# Substitutions in a minibinder against a Bacillota topology modulation protein

The target is a topology modulation protein from Bacillota.

Target sequence: MKKVLVIGCPGTGKSTFSSRLSKESGLPVIHLDSFYWKPGWISCSNQEFDEILKNLLLQETYIMDGNYGRTLDFRIPFADTVYFFDFPRYLCLYRVIKRTIWNHGTTGEYMGKDCPESIDYKFIKSVWNFRKNQRMRIIKVLEKYKGSKNIVIFRKPKEVNNYFKSFSK

Starting binder sequence: MTAEEELKEFIKVASKQFDKDYKKDPGEFWNELFPGLSESQAKAKFLYIAGSIFRFLLELIENE

Computed backbone of the complex, before any changes:
């Protein structure tokens, strides 16, 4: 295992998984979000992001964390292992909504009627639209590589926990 | 599964987990969720946040 992709629905714990896999494997993590977003939450153009990806893919080892489905066909040929977080949309929504509410509680301020305006509706919408916009494309690409790459699909949180239990044995 | 069926499953999961977390420590639940608020204030904040999120989700369903 040298070149790993971690992909899937937003809010599934991909970053936590990537960090833990890095500890277990010794592979470095590349968080694509850290390259996609410029200061001030300004995103890259498609051309800018594609150039960044080309350079990142020259590295000999990585755990590349980030869905970015438009680029998947470009990234998969380089990978030996793919982890796909394919949770049902209702579980993804639950995890995102819970985190949204918890983050409001940890600000240390009573927000009153202003709380709704600070909610990250973009993120919730991206979770809602993942099945329509991304999931079918991911499945189609993964099927092309089923026999040639190590593909691990997690359909629920319990499967992720069980996966790491085999490492501790 | 339709968007509406998925929202029903979300409500089931969220309700079950809320019940579990609340029953674990009813005296501290609201303070852990929203530190520094009275129980009454914490409930009001929860209703504002949850209500806003539900309204947003219903709009997403209607626009599908």
């Amino acid at each position: 295992m040298k070149k790993v992709l971690v992909i899937g629905c937003p809010g599934t714990g991909k970053s936590t998984f990537s960090s833990r896999l890095s500890k277990e494997s010794g592979l470095p993590v590349i968080h694509l979000d850290s390259f996609y977003w410029k200061p001030g939450w300004i995103s890259c153009s498609n051309q800018e992001f594609d150039e960044i990806l080309k350079n990142l893919l020259l590295q000999e080892t990585y755990i590349m964390d980030g869905n970015y489905g438009r680029t998947l066909d470009f990234r998969i040929p380089f990978a030996d292992t793919v982890y796909f977080f394919d949770f049902p949309r209702y579980l993804c929504l639950y995890r995102v909504i819970k985190r949204t509410i918890w983050n409001h509680g940890t600000t240390g301020e009573y927000m009153g009627k202003d709380c709704p305006e600070s909610i990250d509706y973009k993120f919730i919408k991206s979770v809602w639209n993942f099945r329509k916009n991304q999931r079918m494309r991911i499945i189609k690409v993964l099927e092309k590589y089923k026999g040639s790459k190590n593909i691990v699909i997690f359909r629920k949180p319990k499967e992720v926990n069980n996966y790491f239990k085999s490492f501790s044995k | 599964m339709t968007a509406e069926e998925e929202l029903k499953e979300f409500i089931k999961v969220a309700s079950k987990q809320f019940d579990k977390d609340y029953k674990k420590d009813p005296g501290e639940f609201w303070n852990e969720l929203f530190p520094g608020l009275s129980e009454s204030q914490a409930k009001a904040k929860f209703l504002y946040i949850a209500g806003s999120i539900f309204r947003f989700l219903l709009e997403l369903i209607e626009n599908e």

Every structure and binding effect described here is computed rather than measured.

## Round 1: Ala14Ile/Leu60Ala

In the binder's first helix, Ala14 rests against the target's Tyr94. In its third, Leu60 packs against the target's Lys125 and Trp128. Modeling Ala14Ile/Leu60Ala suggests that it impairs binding, so the starting sequence remains the working design.

No reliable pose emerges. Branched isoleucine may crowd the tyrosine, while alanine probably leaves the tryptophan less covered.

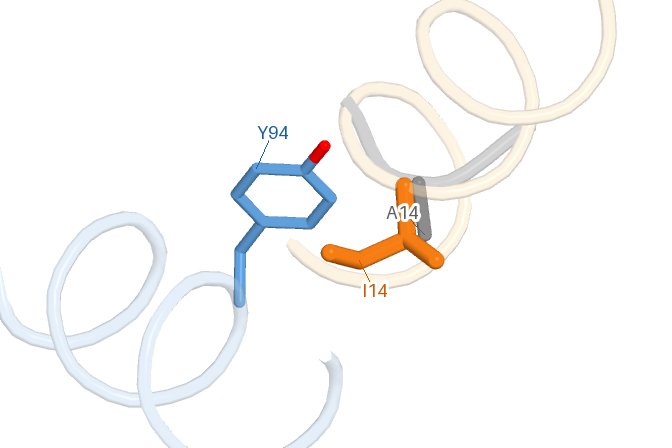
Ala14Ile near the target's Tyr94, overlaid on the earlier pose, with the old side chain gray, the new one orange and target residues blue. These views use one predicted model apiece and draw its polar contacts as dashes; a bond that most other predictions lack is treated as absent in the text.

## Round 2: Met1Leu/Ala14Arg

The binder's N-terminal Met1 only grazes the target's Tyr90, and Ala14 lies against Tyr94. With Met1Leu/Ala14Arg, binding is expected to decrease relative to the working design, and the pair is dropped.

The binder's placement is uncertain. Since Met1 makes so little contact, the likelier cause is a long, charged arginine where only a methyl group sat.

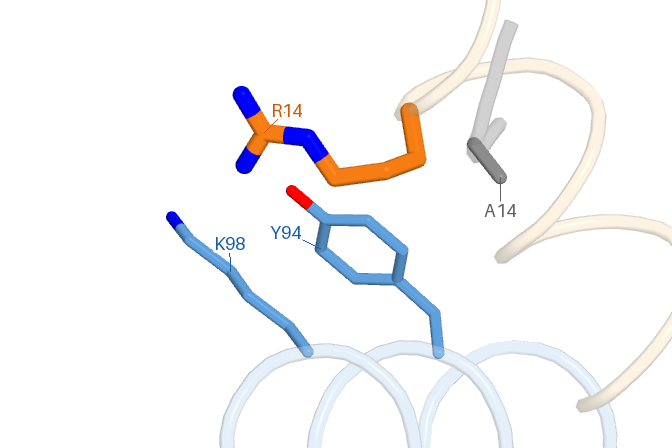
Ala14Arg near the target's Tyr94 and Lys98, overlaid on the earlier pose.

## Round 3: Glu6Asn/Tyr48His

Glu6, in the binder's first helix, forms salt bridges with the target's Arg89 and Arg131. Tyr48, in the third, brushes the target's Pro116. The predicted change in binding for Glu6Asn/Tyr48His is negligible, and neither substitution is kept.

Asn6 hydrogen-bonds to the target's Tyr90 and His48 packs against Pro116, while the binder's Ala14 slips off Tyr94. The new contacts may offset the lost salt bridges.

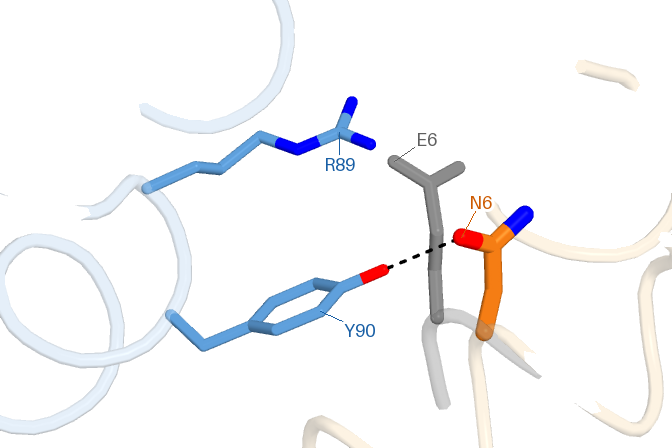
Glu6Asn near the target's Arg89 and Tyr90, with the old binder overlaid on the new pose.

## Round 4: Ala44Leu/Lys45Glu

In the binder's third helix, Ala44 has no lasting target contact, while Lys45 hydrogen-bonds to the backbone of the target's His104 and packs against Cys115. Ala44Leu/Lys45Glu is predicted to leave affinity about the same, and the working design stands.

Leu44 makes no lasting contact either. Glutamate cannot donate the lysine's hydrogen bond, and Glu45 instead meets the target's Tyr110, as do the binder's Phe34 and Pro35. Elsewhere, some contacts with the target's Arg89 and Tyr94 disappear, so gains and losses seem to balance.

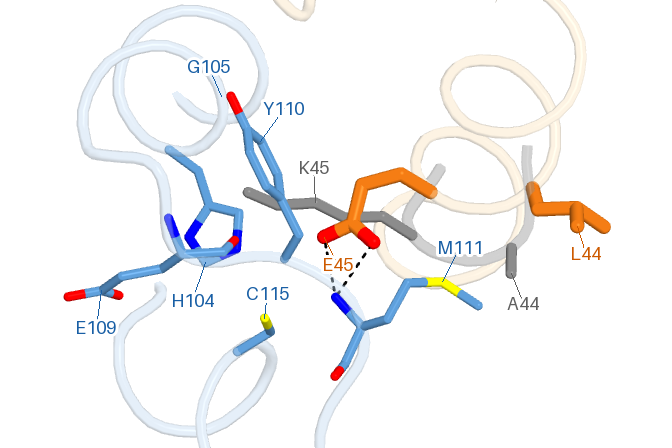
Lys45Glu and Ala44Leu, with target residues including His104, Tyr110 and Cys115.

## Round 5: Tyr48Phe/Phe56Glu

The binder's Tyr48 lightly contacts the target's Pro116. Further along the third helix, Phe56 packs against the target's Tyr121, Ile124 and Lys125. Should the binder carry Tyr48Phe/Phe56Glu, its predicted affinity will fall, so the pair is set aside.

The model finds no convincing pose. Position 48 has already tolerated histidine, which points toward position 56, where a carboxylate probably suits the largely nonpolar patch poorly despite the nearby lysine.

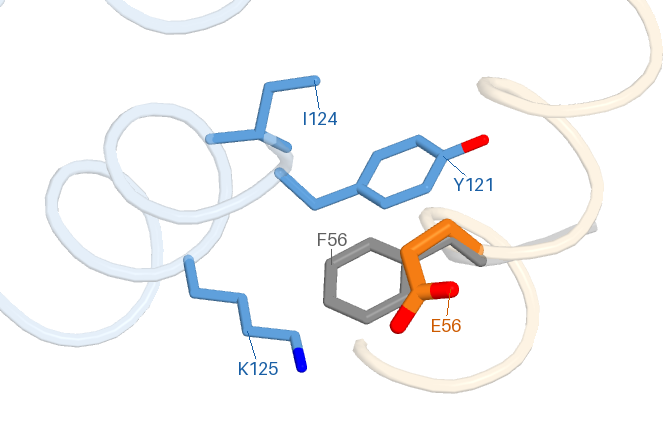
Phe56Glu with the target's Tyr121, Ile124 and Lys125.

## Round 6: Phe34His/Phe56Thr

Phe34, in a binder loop, lies against the target's Ile101 and Gly105, and Phe56 covers Tyr121, Ile124 and Lys125. The binder is altered by Phe34His/Phe56Thr. Its modeled grip on the target loosens, and both phenylalanines stay.

The complex has no dependable geometry. Threonine is probably too short to replace the ring at position 56, and it favors helices less. The more polar histidine may add to the cost.

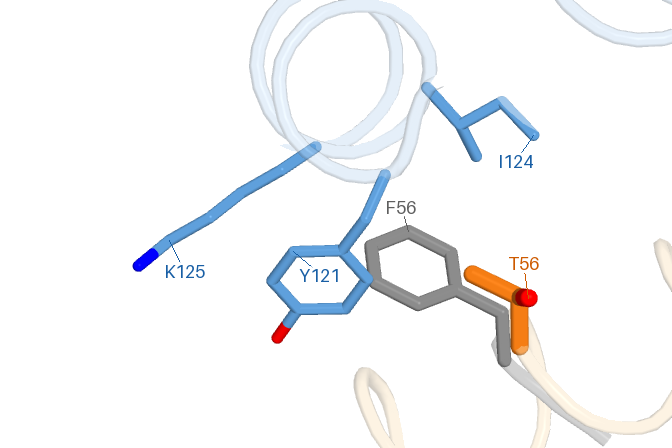
Phe56Thr with the target's Tyr121, Ile124 and Lys125.

## Round 7: Asp21Leu/Leu57Met

Asp21, in the binder's first helix, just reaches the target's Lys98, and Leu57, in the third, packs against the target's Leu93. Asp21Leu/Leu57Met appears in the model to impair binding and is not carried forward.

With no trustworthy pose, the cause is unclear. Leucine gives up a possible attraction to the lysine, and flexible methionine may fit less snugly at position 57.

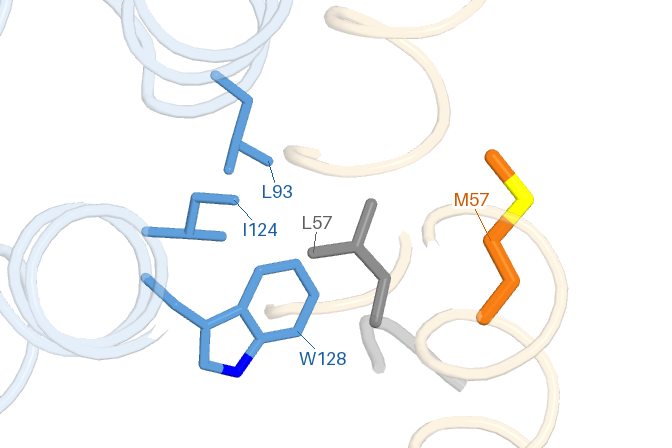
Leu57Met near the target's Leu93, Ile124 and Trp128, overlaid on the earlier pose.

## Round 8: Glu6Asp/Ile61Val

The binder's Glu6 pairs with the target's Arg89 and Arg131, while Ile61, late in the third helix, packs against the target's Trp128. With Glu6Asp/Ile61Val, binding is expected to increase, and this variant becomes the working design.

Asp6 keeps the Arg89 salt bridge, loses the one to Arg131, hydrogen-bonds to Tyr90 and packs against Trp128. Val61 retains its Trp128 contact, while the binder's Glu64 lets go of Arg89. Each new side chain is one carbon smaller, which may let the helices settle better around the tryptophan, but neither can be credited alone.

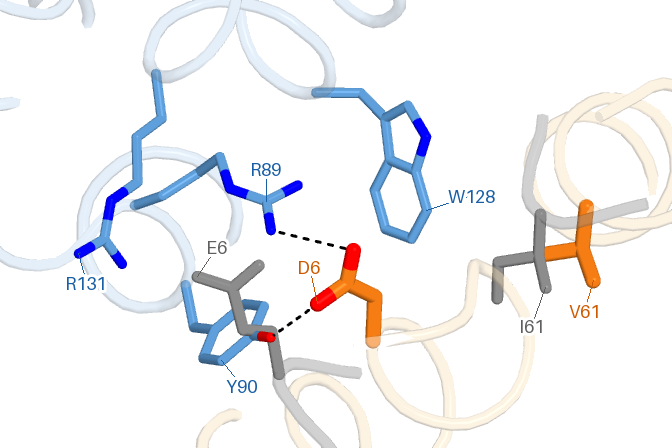
Glu6Asp and Ile61Val with the target's Arg89, Tyr90, Trp128 and Arg131.

## Round 9: Phe10Leu/Leu57Tyr

Phe10, in the binder's first helix, nestles among the target's Tyr90, Leu93, Tyr94 and Ile97. The binder's Leu57 now only skims Leu93, Ile97, Ile124 and Trp128. The predicted effect of Phe10Leu/Leu57Tyr is a large loss of binding, so the working design is unchanged.

No credible pose is found. Leucine may underfill the space the ring occupied, while tyrosine pushes bulk and a hydroxyl group into nonpolar surroundings.

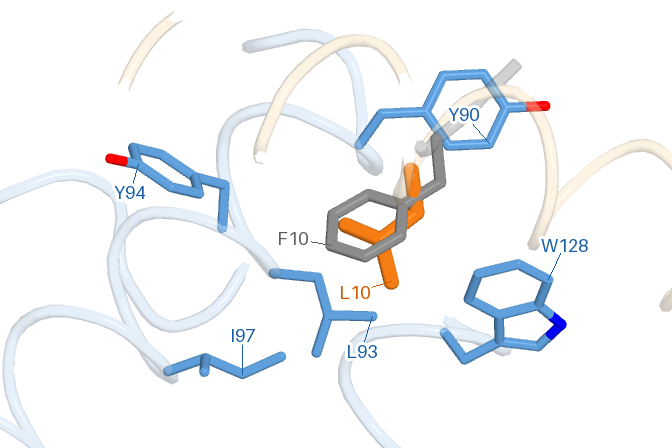
Phe10Leu with the target's Tyr90, Leu93, Tyr94, Ile97 and Trp128.

## Round 10: Ala14Lys/Gln17Phe

A helical turn apart, the binder's Ala14 and Gln17 both contact the target's Tyr94, and Gln17 also reaches Leu91. Ala14Lys/Gln17Phe severely compromises predicted affinity and is discarded.

The model cannot place the binder reliably. Both replacements add bulk beside the same tyrosine, and crowding would also fit the results with isoleucine and arginine at position 14.

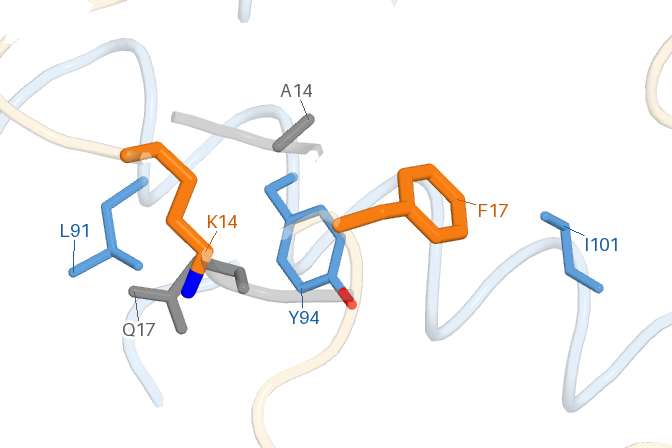
Gln17Phe and Ala14Lys near the target's Leu91, Tyr94 and Ile101, overlaid on the earlier pose.

## Round 11: Ile53Val/Phe56Asn

In the binder's third helix, Ile53 packs against the target's Ile97, Ile119 and Ile124, and Phe56 against Tyr121, Ile124 and Lys125. Should the binder carry Ile53Val/Phe56Asn, its computed affinity will drop sharply, so both original residues remain.

The pose is unresolved. Shrinking these neighbors together probably strips nonpolar cover from the target's Ile124, and polar asparagine offers little in return.

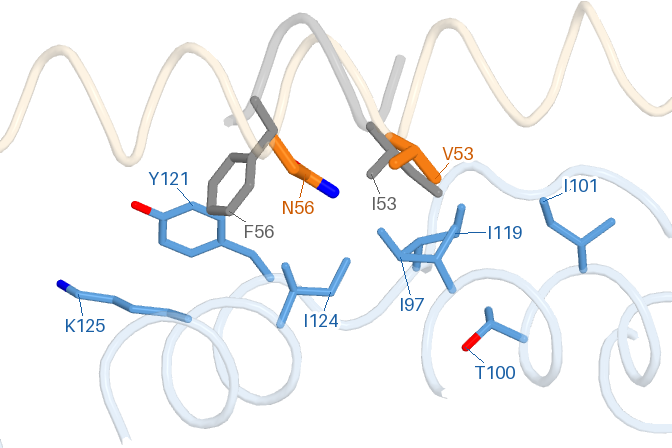
Ile53Val and Phe56Asn, with target residues including Ile97, Ile119, Tyr121 and Ile124.

## Round 12: Leu60Asp/Glu64Tyr

The binder's Leu60 packs against the target's Lys125 and Trp128. Its C-terminal Glu64 hydrogen-bonds to Trp128 and forms a salt bridge with the target's Lys132. Leu60Asp/Glu64Tyr is introduced, and the predicted grip loosens. The pair is not kept.

Asp60 hardly reaches Lys125, Tyr64 has no persistent contact, and the binder's Phe56 loses the target's Ile124. The binder's Phe10 gains contact with Trp128, but this apparently cannot make up for the lost packing and polar bonds.

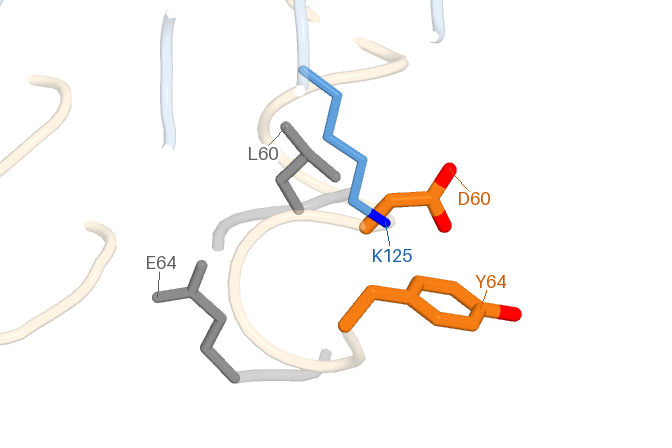
Glu64Tyr and Leu60Asp with the target's Lys125, the old binder overlaid on the new pose.

## Round 13: Leu7Arg/Phe10Arg

In the binder's first helix, Leu7 grazes the target's Trp128, and Phe10 sits among Tyr90, Leu93, Tyr94 and Ile97. When modeled, Leu7Arg/Phe10Arg appears to impair binding greatly, and it goes no further.

No well-defined complex results. Arginine at position 10 would bury a charge in a hydrophobic patch, and the target's nearby Arg89 could repel both new residues.

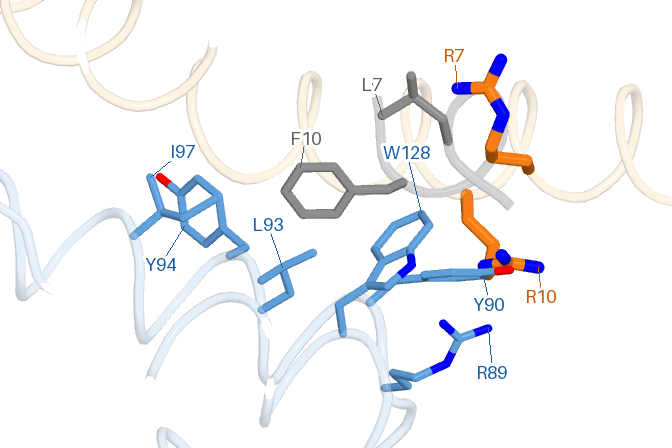
Phe10Arg and Leu7Arg near target residues including Arg89, Leu93, Ile97 and Trp128, overlaid on the earlier pose.

## Round 14: Ala14Gln/Leu33Arg

The binder's Ala14 contacts the target's Tyr94, and Leu33, in the second helix, packs against the target's Ile101 and Trp102. With Ala14Gln/Leu33Arg, binding is expected to fall far below that of the working design, which is retained.

The binder's position is again uncertain. Even uncharged glutamine may be too large at position 14, although a charged arginine beside Ile101 could also be responsible.

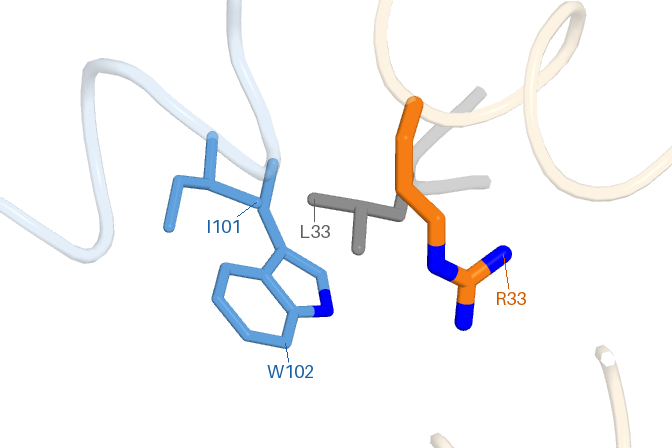
Leu33Arg with the target's Ile101 and Trp102.

## Round 15: Ala3Ser/Glu32Trp

Ala3, early in the binder's first helix, brushes the target's Trp128, and Glu32, in the second, leans on the target's Trp102. For Ala3Ser/Glu32Trp, the prediction is essentially no change in binding, and the pair is not adopted.

Ser3 and Trp32 keep the same partners as their predecessors. That such different side chains serve at position 32 suggests an exposed, permissive edge of the interface.

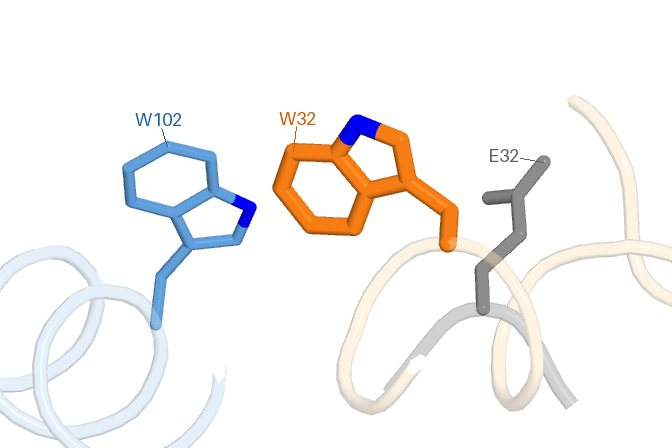
Glu32Trp with the target's Trp102.

## Round 16: Leu7Phe/Phe56Trp

The binder's Leu7 sits at the fringe of the target's Trp128, and Phe56 rests on Tyr121, Ile124 and Lys125. Leu7Phe/Phe56Trp heavily compromises modeled affinity, leaving the working design as it is.

There is no reliable pose to inspect. Tryptophan may be too large for position 56, implying that shape matters as well as aromatic character. A ring at position 7 could also disturb the packing of the binder's helices.

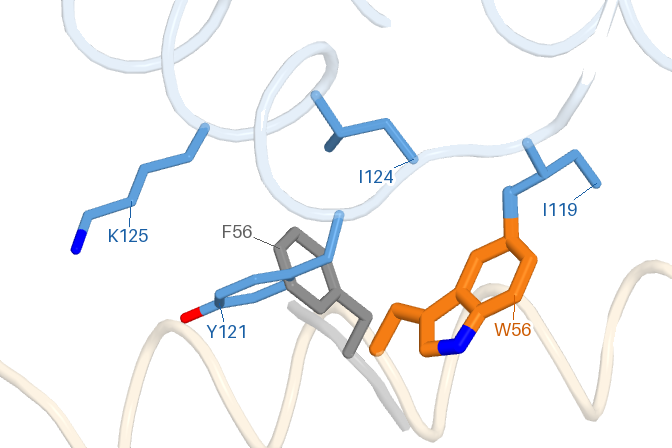
Phe56Trp with the target's Ile119, Tyr121, Ile124 and Lys125.

## Round 17: Leu33Tyr/Phe34Leu

The binder's Leu33 packs against the target's Ile101 and Trp102, and the adjacent Phe34 against Ile101. Should the binder carry Leu33Tyr/Phe34Leu, its predicted affinity will hold roughly steady. Neither substitution is retained.

Tyr33 keeps only Trp102, Leu34 makes no lasting contact, and the binder's Ile53 picks up the target's Thr100. Packing on Ile101 from these positions therefore seems dispensable, which shifts suspicion in rounds 6 and 14 toward positions 56 and 14.

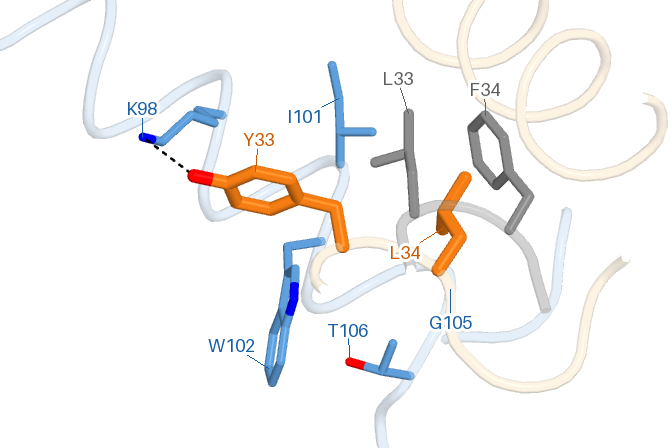
Leu33Tyr and Phe34Leu, with target residues including Ile101, Trp102 and Gly105.

## Round 18: Asp6Glu/Ala14Arg

The binder's Asp6 engages the target's Arg89, Tyr90 and Trp128, and Ala14 lies against Tyr94. The binder is altered by Asp6Glu/Ala14Arg. Its predicted grip becomes much looser, and the variant is dropped.

No convincing pose forms. Reverting position 6 may cost something, but the starting design holds a pose with glutamate there, so crowding by Arg14 is the likelier cause.

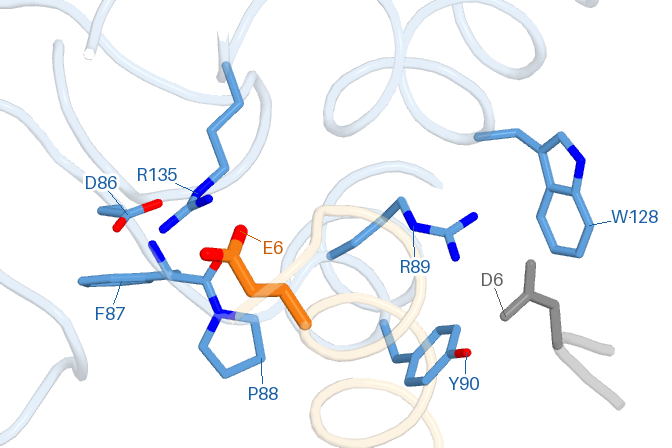
Asp6Glu near target residues including Arg89, Tyr90 and Trp128, overlaid on the earlier pose.

## Round 19: Glu32Lys/Ile49Leu

The binder's Glu32 leans on the target's Trp102, and Ile49, in the third helix, packs against the target's Ile101 and His104. Modeling Glu32Lys/Ile49Leu suggests that it greatly enhances binding, and it becomes the working design.

Lys32 only grazes Trp102. Leu49 keeps His104 and trades Ile101 for the target's Cys115 and Ile119. Farther away, the binder's Met1 gains Tyr90 and Arg131 and Ala3 packs against Trp128, while Asp6 loses its hydrogen bond to Tyr90 and Phe10 its packing there. Leucine branches farther from the backbone and favors helices more than isoleucine, which may improve the fit, though the charge reversal at position 32 could contribute too.

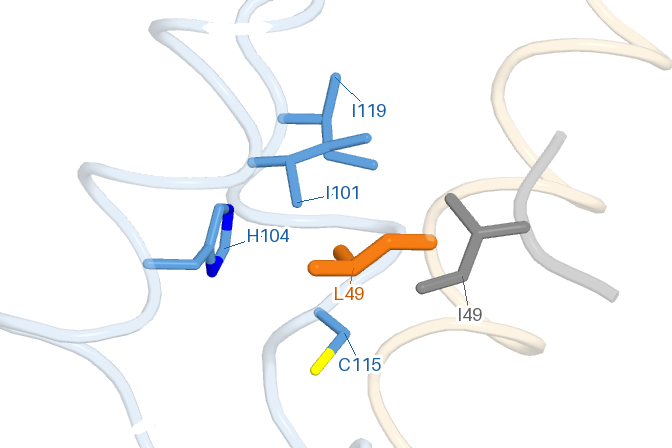
Ile49Leu with the target's Ile101, His104, Cys115 and Ile119.

## What the target wants from a binder

The best design overall carries Glu6Asp/Glu32Lys/Ile49Leu/Ile61Val. It has a confidently modeled interface and is predicted to bind far better than the start.

Final binder sequence: MTAEEDLKEFIKVASKQFDKDYKKDPGEFWNKLFPGLSESQAKAKFLYLAGSIFRFLLELVENE

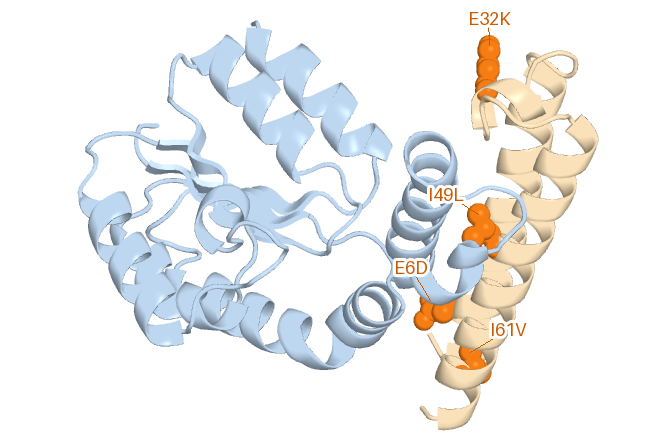
The whole final complex, with the target pale blue, the binder pale orange and the side chains that differ from the start as orange spheres.

The predictions favor close hydrophobic packing by the binder's first and third helices, although paired substitutions make every single-position preference an inference. Phenylalanine suits position 10, against the target's Leu93, Tyr94 and Ile97, and position 56, against Tyr121, Ile124 and Lys125. Position 14 appears to need a side chain as small as alanine beside Tyr94. Aliphatic residues complete the surface: the binder's Leu49 meets His104, Cys115 and Ile119, Ile53 and Leu57 meet Ile97, and Leu60 and Val61 cover Trp128.

At the rim, the favored design sets acids against the target's basic residues, with Asp6 pairing with Arg89 and Arg131, Asp21 with Lys98, and Glu64 with Arg89. Binder positions 3, 32 to 34, 44, 45 and 48 seem more forgiving.

The predictions argue against enlarging position 14, resizing the rings at 10 and 56, shortening Leu60, or putting charge into the hydrophobic center. They favor subtle changes of length and branching in residues that already touch the target.